A nanobody against alpha-ribazole phosphatase

The nanobody covered a surface of alpha-ribazole phosphatase from Fusibacter made of several loops and the helices beside them. Acidic side chains and exposed backbone lay there next to a hydrophobic patch of methionine, tyrosine and proline. Every structure and binding effect described here was computed, and none was measured.

Target sequence: MSKKTLYLIRHCRPTLVDGQRRFIGQTDLPLSEDGVIQAKALGQFFKDKDIEAIYCSDLMRSYDTAKEIGLQNELHVQVITAFKEINLGQWEGETFAEIARCYPEAFQARGQDIGYFRPPEGESFIDLSKRVLPIFEKIIRQDNKSVVIVGHAGVNRMILCNLLNIQMKNMFKISQNYGGINIIQGKISDLRLKTLNMLLEEIRE

Starting nanobody: QVQLQESGGGLVQAGGSLRLSCAASGSISRILKMGWYRQAPGKQREFVAISTSGTINYAGSVKGRFTISRDNAKNTVYLQMNSLEPEDTAVYYCNVLVNNEFYWGQGTQVTVSA

Folding the sequences together gives this model.
Amino acid sequence: MSKKTLYLIRHCRPTLVDGQRRFIGQTDLPLSEDGVIQAKALGQFFKDKDIEAIYCSDLMRSYDTAKEIGLQNELHVQVITAFKEINLGQWEGETFAEIARCYPEAFQARGQDIGYFRPPEGESFIDLSKRVLPIFEKIIRQDNKSVVIVGHAGVNRMILCNLLNIQMKNMFKISQNYGGINIIQGKISDLRLKTLNMLLEEIRE
Amino acid sequence: QVQLQESGGGLVQAGGSLRLSCAASGSISRILKMGWYRQAPGKQREFVAISTSGTINYAGSVKGRFTISRDNAKNTVYLQMNSLEPEDTAVYYCNVLVNNEFYWGQGTQVTVSA
């Protein structure tokens, strides 16, 4: 019987074009200067955690976050293309306000059926689950006792919903901030969420 | 080891066009992504466009004006930039994900005069 510790992290802060909330998806934004500082703090946090493996997506913001942790902990990062964020298709790069104004029926349909809605040329969250969950299960069954996965807000929410049997319609009730750490522990058959969305820079005792 | 060779930058008047290219060479087993980023003076590096085997994405500011394409036989990515505006002035960087690592080009200057 081996106890696992999984650190499921949302990538650090990306460079945002103008501070407005936009549909990012698979748009390959680099980390901002603040995001690099966050990633270095994550690397420092893990120095005494005896982590054995680090996984990330093929998006730069995930890779660069994971790379910083790996460099400080003498681990090579493993890129998992299936962990890339949801593809938001033709909506990528657009502001939420502009999509709501220009395509109000599509915007409302997404809000009412988050699991099945697909932006034009994009993915639904059910599509996301079909590529994410099998690879996640494969990783968690490996022999490593302590694992880091640097994912994305949608990917992390999907994994958490699956582990905790939370219905997909409720996935956005789970907060996932930039650089936020989720800690999951236990046997593979009984993984438990011990910490949700911990932020290093905002944690006070 | 992977090397990137960028070309095609320069000075152009507003409304004009430029075509950037970036060829990857060296120990290449598999290129997962090829893309373009840019950095204007005093700003952080920003995303412009990427191409993967199944997906092409553009920054909102360049949609409809810029086109990314790849020649996989030559391990080369291109950026056709049309209807250039002074705000497009920046150093443009090629970026590739190959052999489980990201590589950056040295950058090529694009200057768009009013």

Residues are numbered sequentially along each chain, without an antibody numbering scheme. In the starting model, the nanobody's framework residues Tyr37, Gln44, Phe47 and Trp104 lay across the target's Thr15, Thr27 to Pro30, Ser32, Glu33 and Met60. CDR1 and CDR2 approached the target's Asp28, while CDR3 ran past its Asp58, Tyr63 and Val79. Each variant was made from, and compared with, the best design up to that point, called the working design.

Variant 1. Changing leucine 97 to isoleucine and phenylalanine 102 to tryptophan, both in CDR3, sharply decreased predicted affinity. Leu97 had rested against the target's Asp58, and Phe102 against its Met60 and Tyr63. The variant could not be placed reliably on the target. Isoleucine branches closer to the backbone and tryptophan is bulkier, so either could have disturbed the fit. The starting nanobody remained the working design.

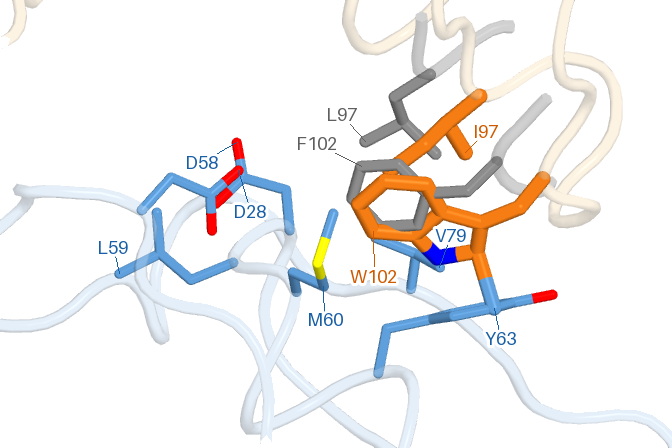
Leucine 97 to isoleucine and phenylalanine 102 to tryptophan, with old side chains in gray, new ones in orange and target residues, including Asp58, Met60 and Tyr63, in blue. In every panel, a dashed line is a polar contact in that particular model; the text follows the consensus of the predictions, so the two can differ.

Variant 2. Asparagine 100 to glutamine, in CDR3, left predicted affinity about the same. Asn100 had hydrogen-bonded to the backbone of the target's Val77 and Val79. The longer amide kept only the bond to Val79 and still packed against that residue, while the nanobody's Phe47 lost contact with the target's Leu29. The Val77 bond appeared dispensable, and the substitution was not kept.

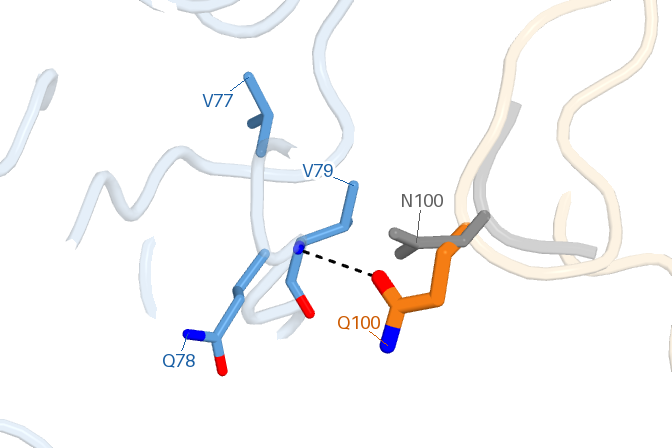
Asparagine 100 to glutamine, beside the target's Val77, Gln78 and Val79.

Variant 3. With threonine 52 changed to glutamate in CDR2, the nanobody outperformed the working design in silico. Threonine had made no lasting contact, whereas glutamate formed a salt bridge with the target's Lys84. That pairing probably outweighed two new like-charge approaches, the nanobody's Glu52 to the target's Asp58 and its Lys33 to the target's Lys84. The framework also gave up a Tyr37 hydrogen bond to the target's Asp28 and Phe47 packing against the target's Asp28 and Leu29. Glu52 was carried forward.

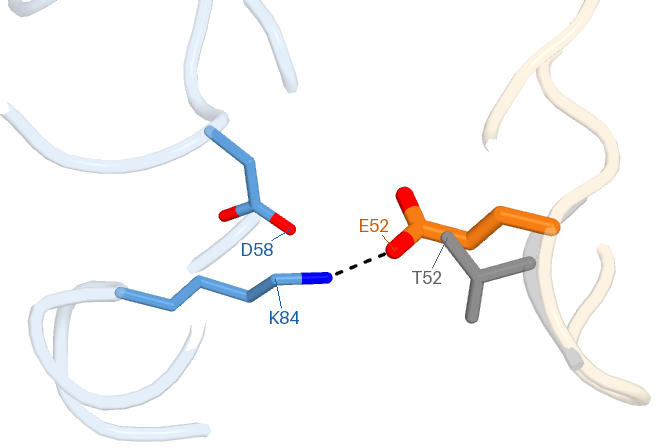
Threonine 52 to glutamate, with the target's Asp58 and Lys84.

Variant 4. Valine 98 to alanine, in CDR3, was predicted to boost binding. Neither side chain touched the target consistently, so the contacts did not explain the gain. An effect on the loop's shape was possible but unproven. Ala98 joined the working design.

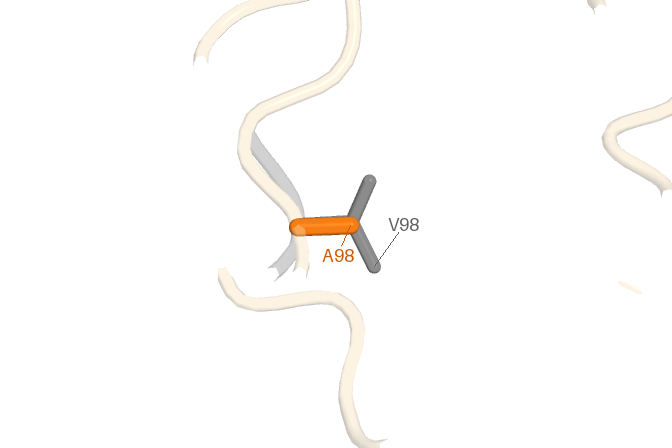
Valine 98 to alanine, with no target residue near enough to be drawn.

Variant 5. Phenylalanine 102 to tryptophan, alone this time, made no appreciable difference to predicted affinity. The larger ring stayed on the target's Met60 and Tyr63 and traded contact with its Leu59 for its Asp28. The nanobody's Lys33 gained a salt bridge to the target's Asp58, and its Ile50 packed against the target's Asp28. This tolerance cast suspicion on Ile97 in variant 1, although the background had since changed. Phenylalanine stayed.

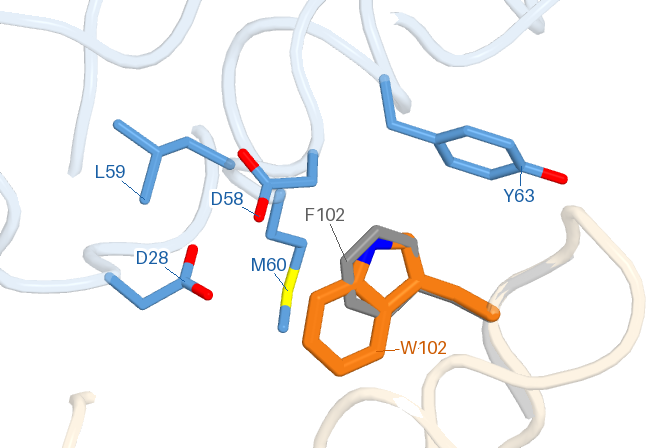
Phenylalanine 102 to tryptophan, among the target's Asp28, Leu59, Met60 and Tyr63.

Variant 6. Predicted binding held level when asparagine 100 was changed to serine. The short side chain still touched the target's Val79 but made neither backbone hydrogen bond, and the nanobody's neighboring Glu101 lost a salt bridge to the target's Lys67. These polar contacts seemed to add little, perhaps because water could satisfy the same groups. Asparagine was retained.

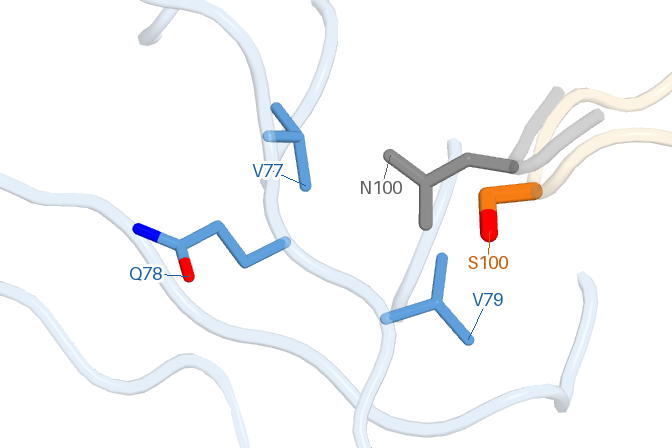
Asparagine 100 to serine, next to the target's Val77 to Val79.

Variant 7. Isoleucine 50 to phenylalanine in CDR2, together with leucine 97 to asparagine in CDR3, underperformed badly in silico. Ile50 had only grazed the target's Asp28, and Leu97 had packed against its Asp58. No dependable model of the complex emerged. The ring may have crowded the interface, or the amide may have been a poor replacement for leucine's nonpolar surface, but the effects could not be separated. Both were discarded.

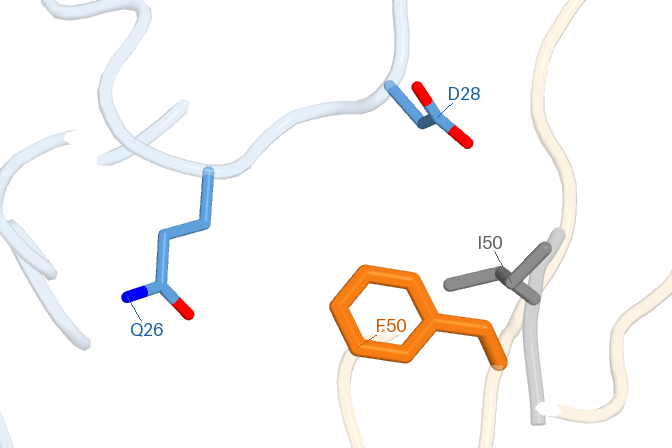
Isoleucine 50 to phenylalanine, near the target's Gln26 and Asp28.

Variant 8. Predicted affinity increased with asparagine 57 to isoleucine, in CDR2. Asn57 had hydrogen-bonded to the target's Glu92 at the start but by now had no stable partner. Isoleucine packed against the target's Gln26 and Thr27, and the nanobody's Phe47 and Ile50 settled against the target's Leu29 and Asp28, respectively. Even polar residues offer carbon atoms to pack against, which probably suited a nonpolar side chain better than an unpaired amide. Ile57 was adopted.

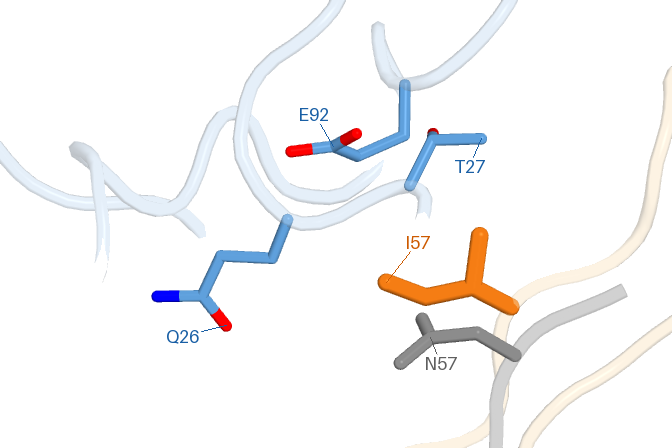
Asparagine 57 to isoleucine, with the target's Gln26, Thr27 and Glu92.

Variant 9. Isoleucine 50 to leucine performed on a par with the working design in silico. Both isomers packed against the target's Asp28, although with leucine the nanobody's Phe47 no longer did. The exact branching at this CDR2 position seemed unimportant, and isoleucine stayed.

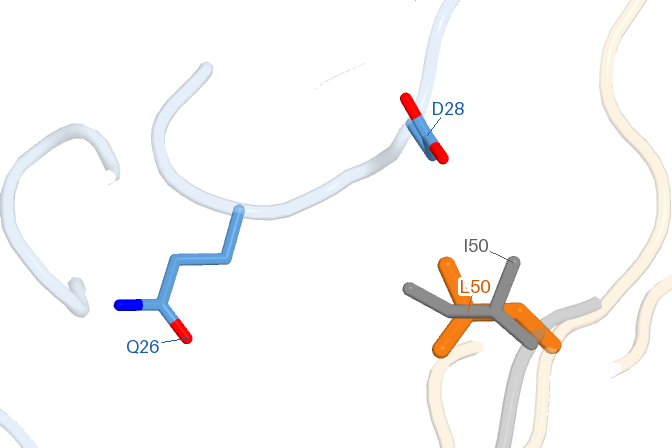
Isoleucine 50 to leucine, beside the target's Gln26 and Asp28.

Variant 10. Glutamate 101 to tyrosine, in CDR3, was predicted to diminish binding. Glutamate had made only light contact with the target's Tyr63 and Lys67, and tyrosine instead hydrogen-bonded to its His76. Removing a negative charge near the lysine may have been costly, although variant 6 had suggested that a formed salt bridge was unnecessary. Glutamate was kept.

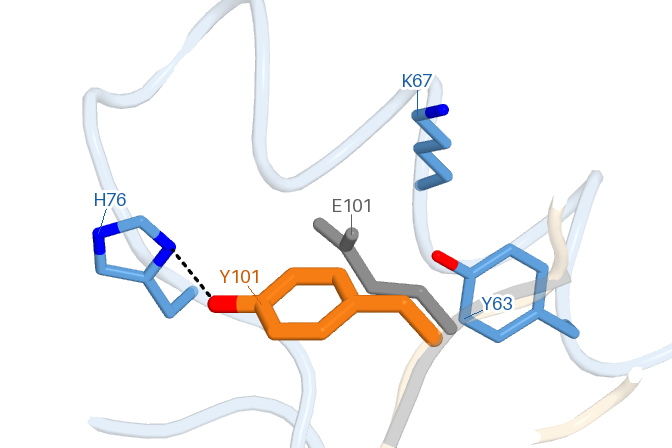
Glutamate 101 to tyrosine, with the target's Tyr63, Lys67 and His76.

Variant 11. Changing isoleucine 57 to leucine had little effect on predicted affinity. Leucine kept the contact with the target's Gln26 and exchanged its Thr27 for its Glu92. Either aliphatic side chain apparently supplied the useful packing, and the working design was unchanged.

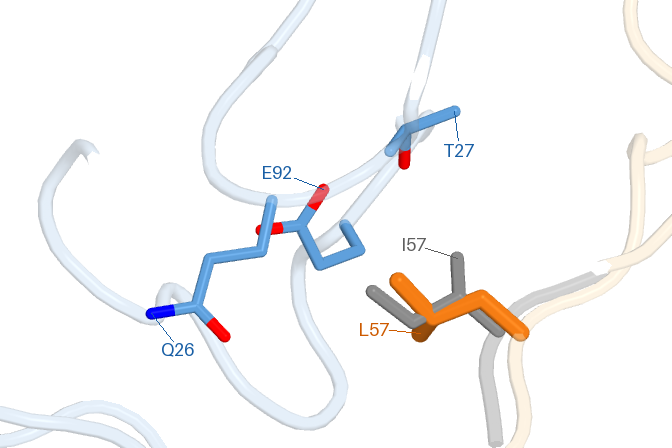
Isoleucine 57 to leucine, near the target's Gln26, Thr27 and Glu92.

Variant 12. Asparagine 95 to histidine and phenylalanine 102 to tyrosine, both in CDR3, produced a large decrease in predicted affinity. Both original residues had packed against the target's Met60, with Phe102 also covering its Leu59 and Tyr63. The variant's placement was too uncertain for contacts to be assigned. Two larger side chains with polar groups may have been too much around the methionine, and neither was kept.

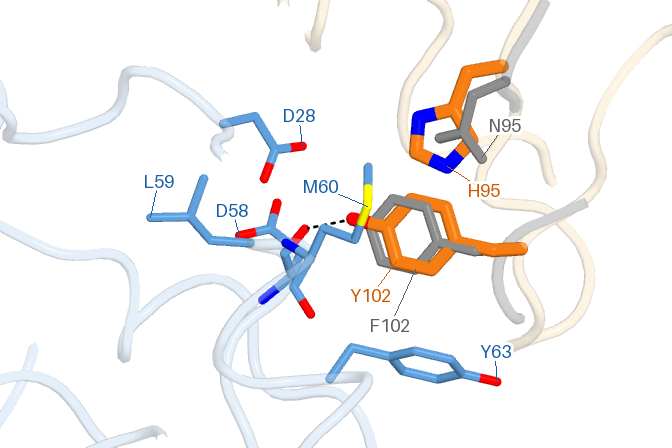
Asparagine 95 to histidine and phenylalanine 102 to tyrosine, around the target's Leu59, Met60 and Tyr63.

Variant 13. Lysine 33 to valine, in CDR1, was predicted to diminish binding severely. Although close to the target's Lys84, the nanobody's lysine had formed a salt bridge with the target's Asp28 and a hydrogen bond to its Asp58 backbone. Short, uncharged valine could supply neither, and no convincing binding arrangement was found. Lys33 therefore appeared to anchor the nanobody on these acidic loops, and it was retained.

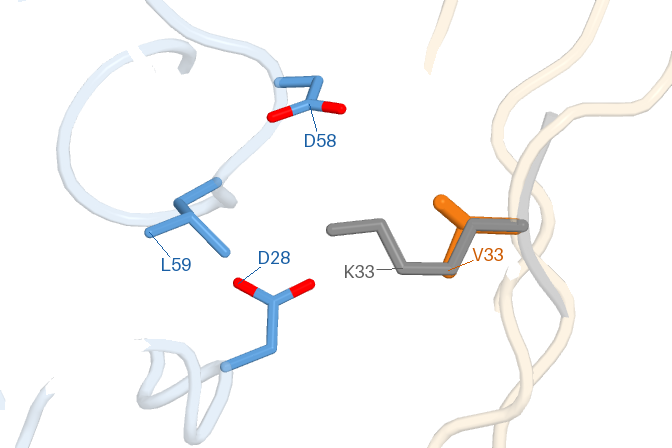
Lysine 33 to valine, with the variant laid onto the earlier design's pose near the target's Asp28, Asp58 and Leu59.

Variant 14. On its own, phenylalanine 102 to tyrosine underperformed in silico. The ring stayed on the target's Met60 and Tyr63, lost its Leu59, and gained hydrogen bonds to the backbone of its Asp58 and Met60. Those bonds may not have repaid the cost of taking a hydroxyl out of water. The loss was smaller than in variant 12, suggesting that His95 had added to that one. Phenylalanine remained.

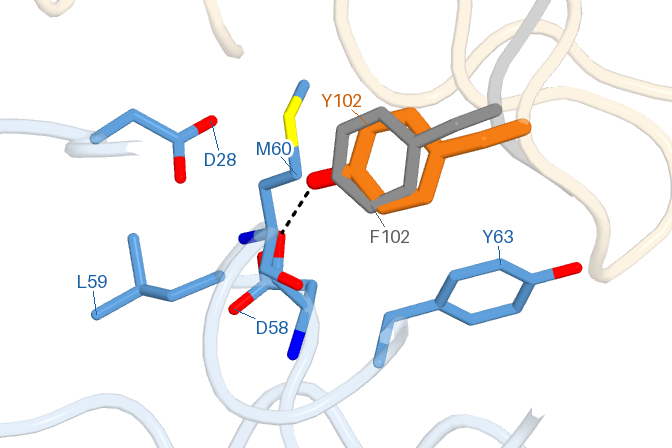
Phenylalanine 102 to tyrosine, among the target's Asp58, Leu59, Met60 and Tyr63.

Variant 15. Predicted affinity decreased steeply with glutamate 52 to leucine. The salt bridge to the target's Lys84 disappeared, and the nanobody bound differently in the model, with Leu52 against the target's Gly93. Threonine had supported the original arrangement without that bridge, so a greasy side chain between the target's Asp58 and Lys84 was probably a liability in itself. Glu52 stayed.

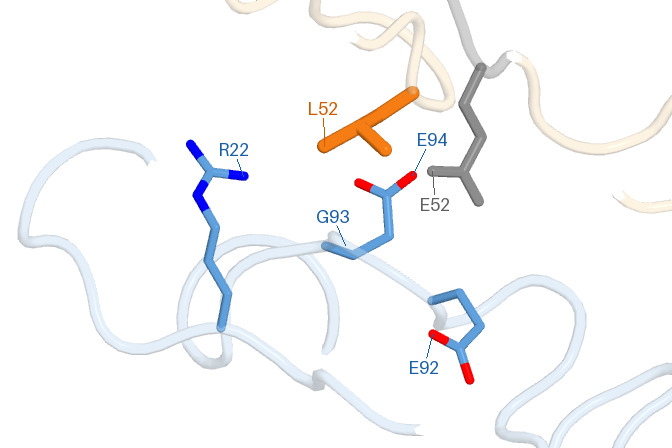
Glutamate 52 to leucine, with the old binder laid onto the new pose beside the target's Arg22, Glu92, Gly93 and Glu94.

Variant 16. Asparagine 95 to valine, combined with phenylalanine 102 to tryptophan, increased predicted affinity. Valine touched the target's Met60 more lightly than asparagine had. Trp102 covered the target's Met60 and Tyr63, left its Leu59, and made a hydrogen bond from its own backbone to that tyrosine. The nanobody's Lys33 gained packing and a salt bridge with the target's Asp58, while its Ile50 lost contact with the target's Asp28. Tryptophan alone had been neutral in an earlier background, so valine or the pairing may have mattered, but valine was never tested alone. Both were carried forward.

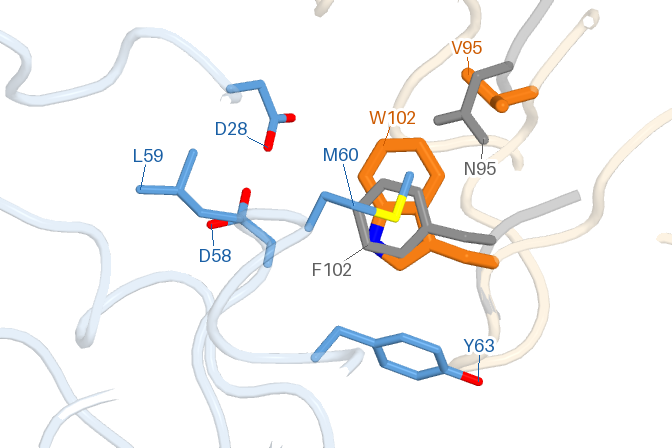
Asparagine 95 to valine and phenylalanine 102 to tryptophan, with the target's Asp58, Met60 and Tyr63.

Variant 17. Leucine 97 to histidine was predicted to diminish binding. Histidine still packed against the target's Asp58. The nanobody's Leu32 and Trp102 gained contacts with that aspartate, and its Ile50 with the target's Asp28, while its Asn100 and Glu101 lost their bonds to the target's Val79 and Lys67. Similar losses had been harmless in variant 6, so the flat, polar ring may simply have fitted less well. Leucine was kept.

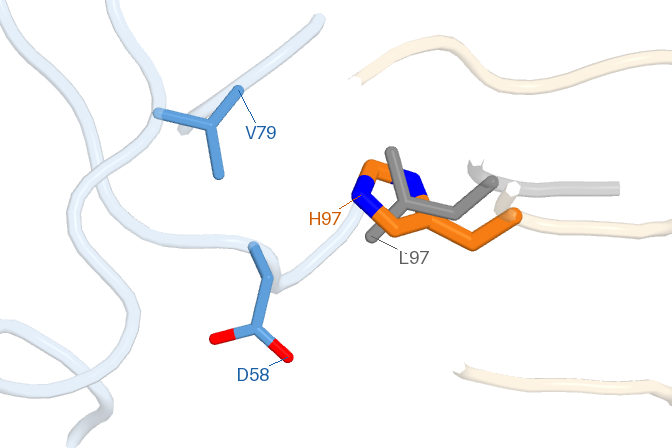
Leucine 97 to histidine, near the target's Asp58 and Val79.

The best design was variant 16, carrying Glu52, Ile57, Val95, Ala98 and Trp102. It far outperformed the starting nanobody in silico, and its interface was modelled with confidence.

Final nanobody: QVQLQESGGGLVQAGGSLRLSCAASGSISRILKMGWYRQAPGKQREFVAISESGTIIYAGSVKGRFTISRDNAKNTVYLQMNSLEPEDTAVYYCVVLANNEWYWGQGTQVTVSA

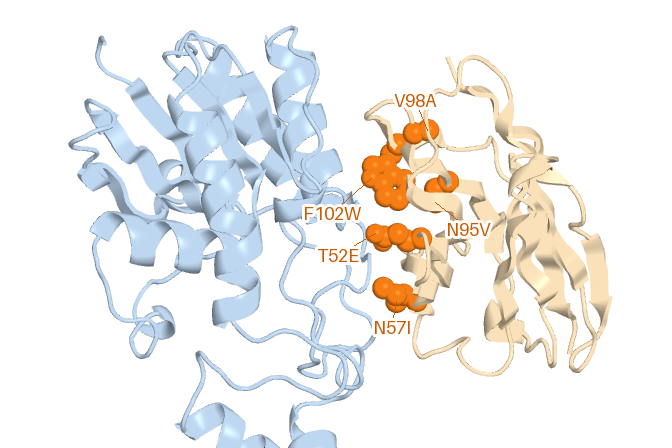
The whole final complex, with the target in pale blue, the nanobody in pale orange and side chains that differ from the start as orange spheres.

Against this target, the predictions favored complementary charges: lysine at nanobody position 33 for the target's Asp28 and Asp58, glutamate at 52 for its Lys84 and, less clearly, glutamate at 101 near its Lys67. They favored phenylalanine or tryptophan at 102 over the target's Met60 and Tyr63, with tryptophan doing best alongside Val95. Isoleucine or leucine suited nanobody positions 57 and 50, and alanine was preferred at 98 for reasons the contacts did not reveal. Leucine was best left at 97, since every variant that replaced it fared worse, though only histidine was tried alone. Position 100 accepted all three polar side chains tested. The framework's Tyr37, Gln44, Phe47 and Trp104 supplied much of the remaining contact but were never varied. The predictions argued against valine at 33, leucine at 52 and tyrosine at 101 or 102, and against counting on extra hydrogen bonds to improve a design.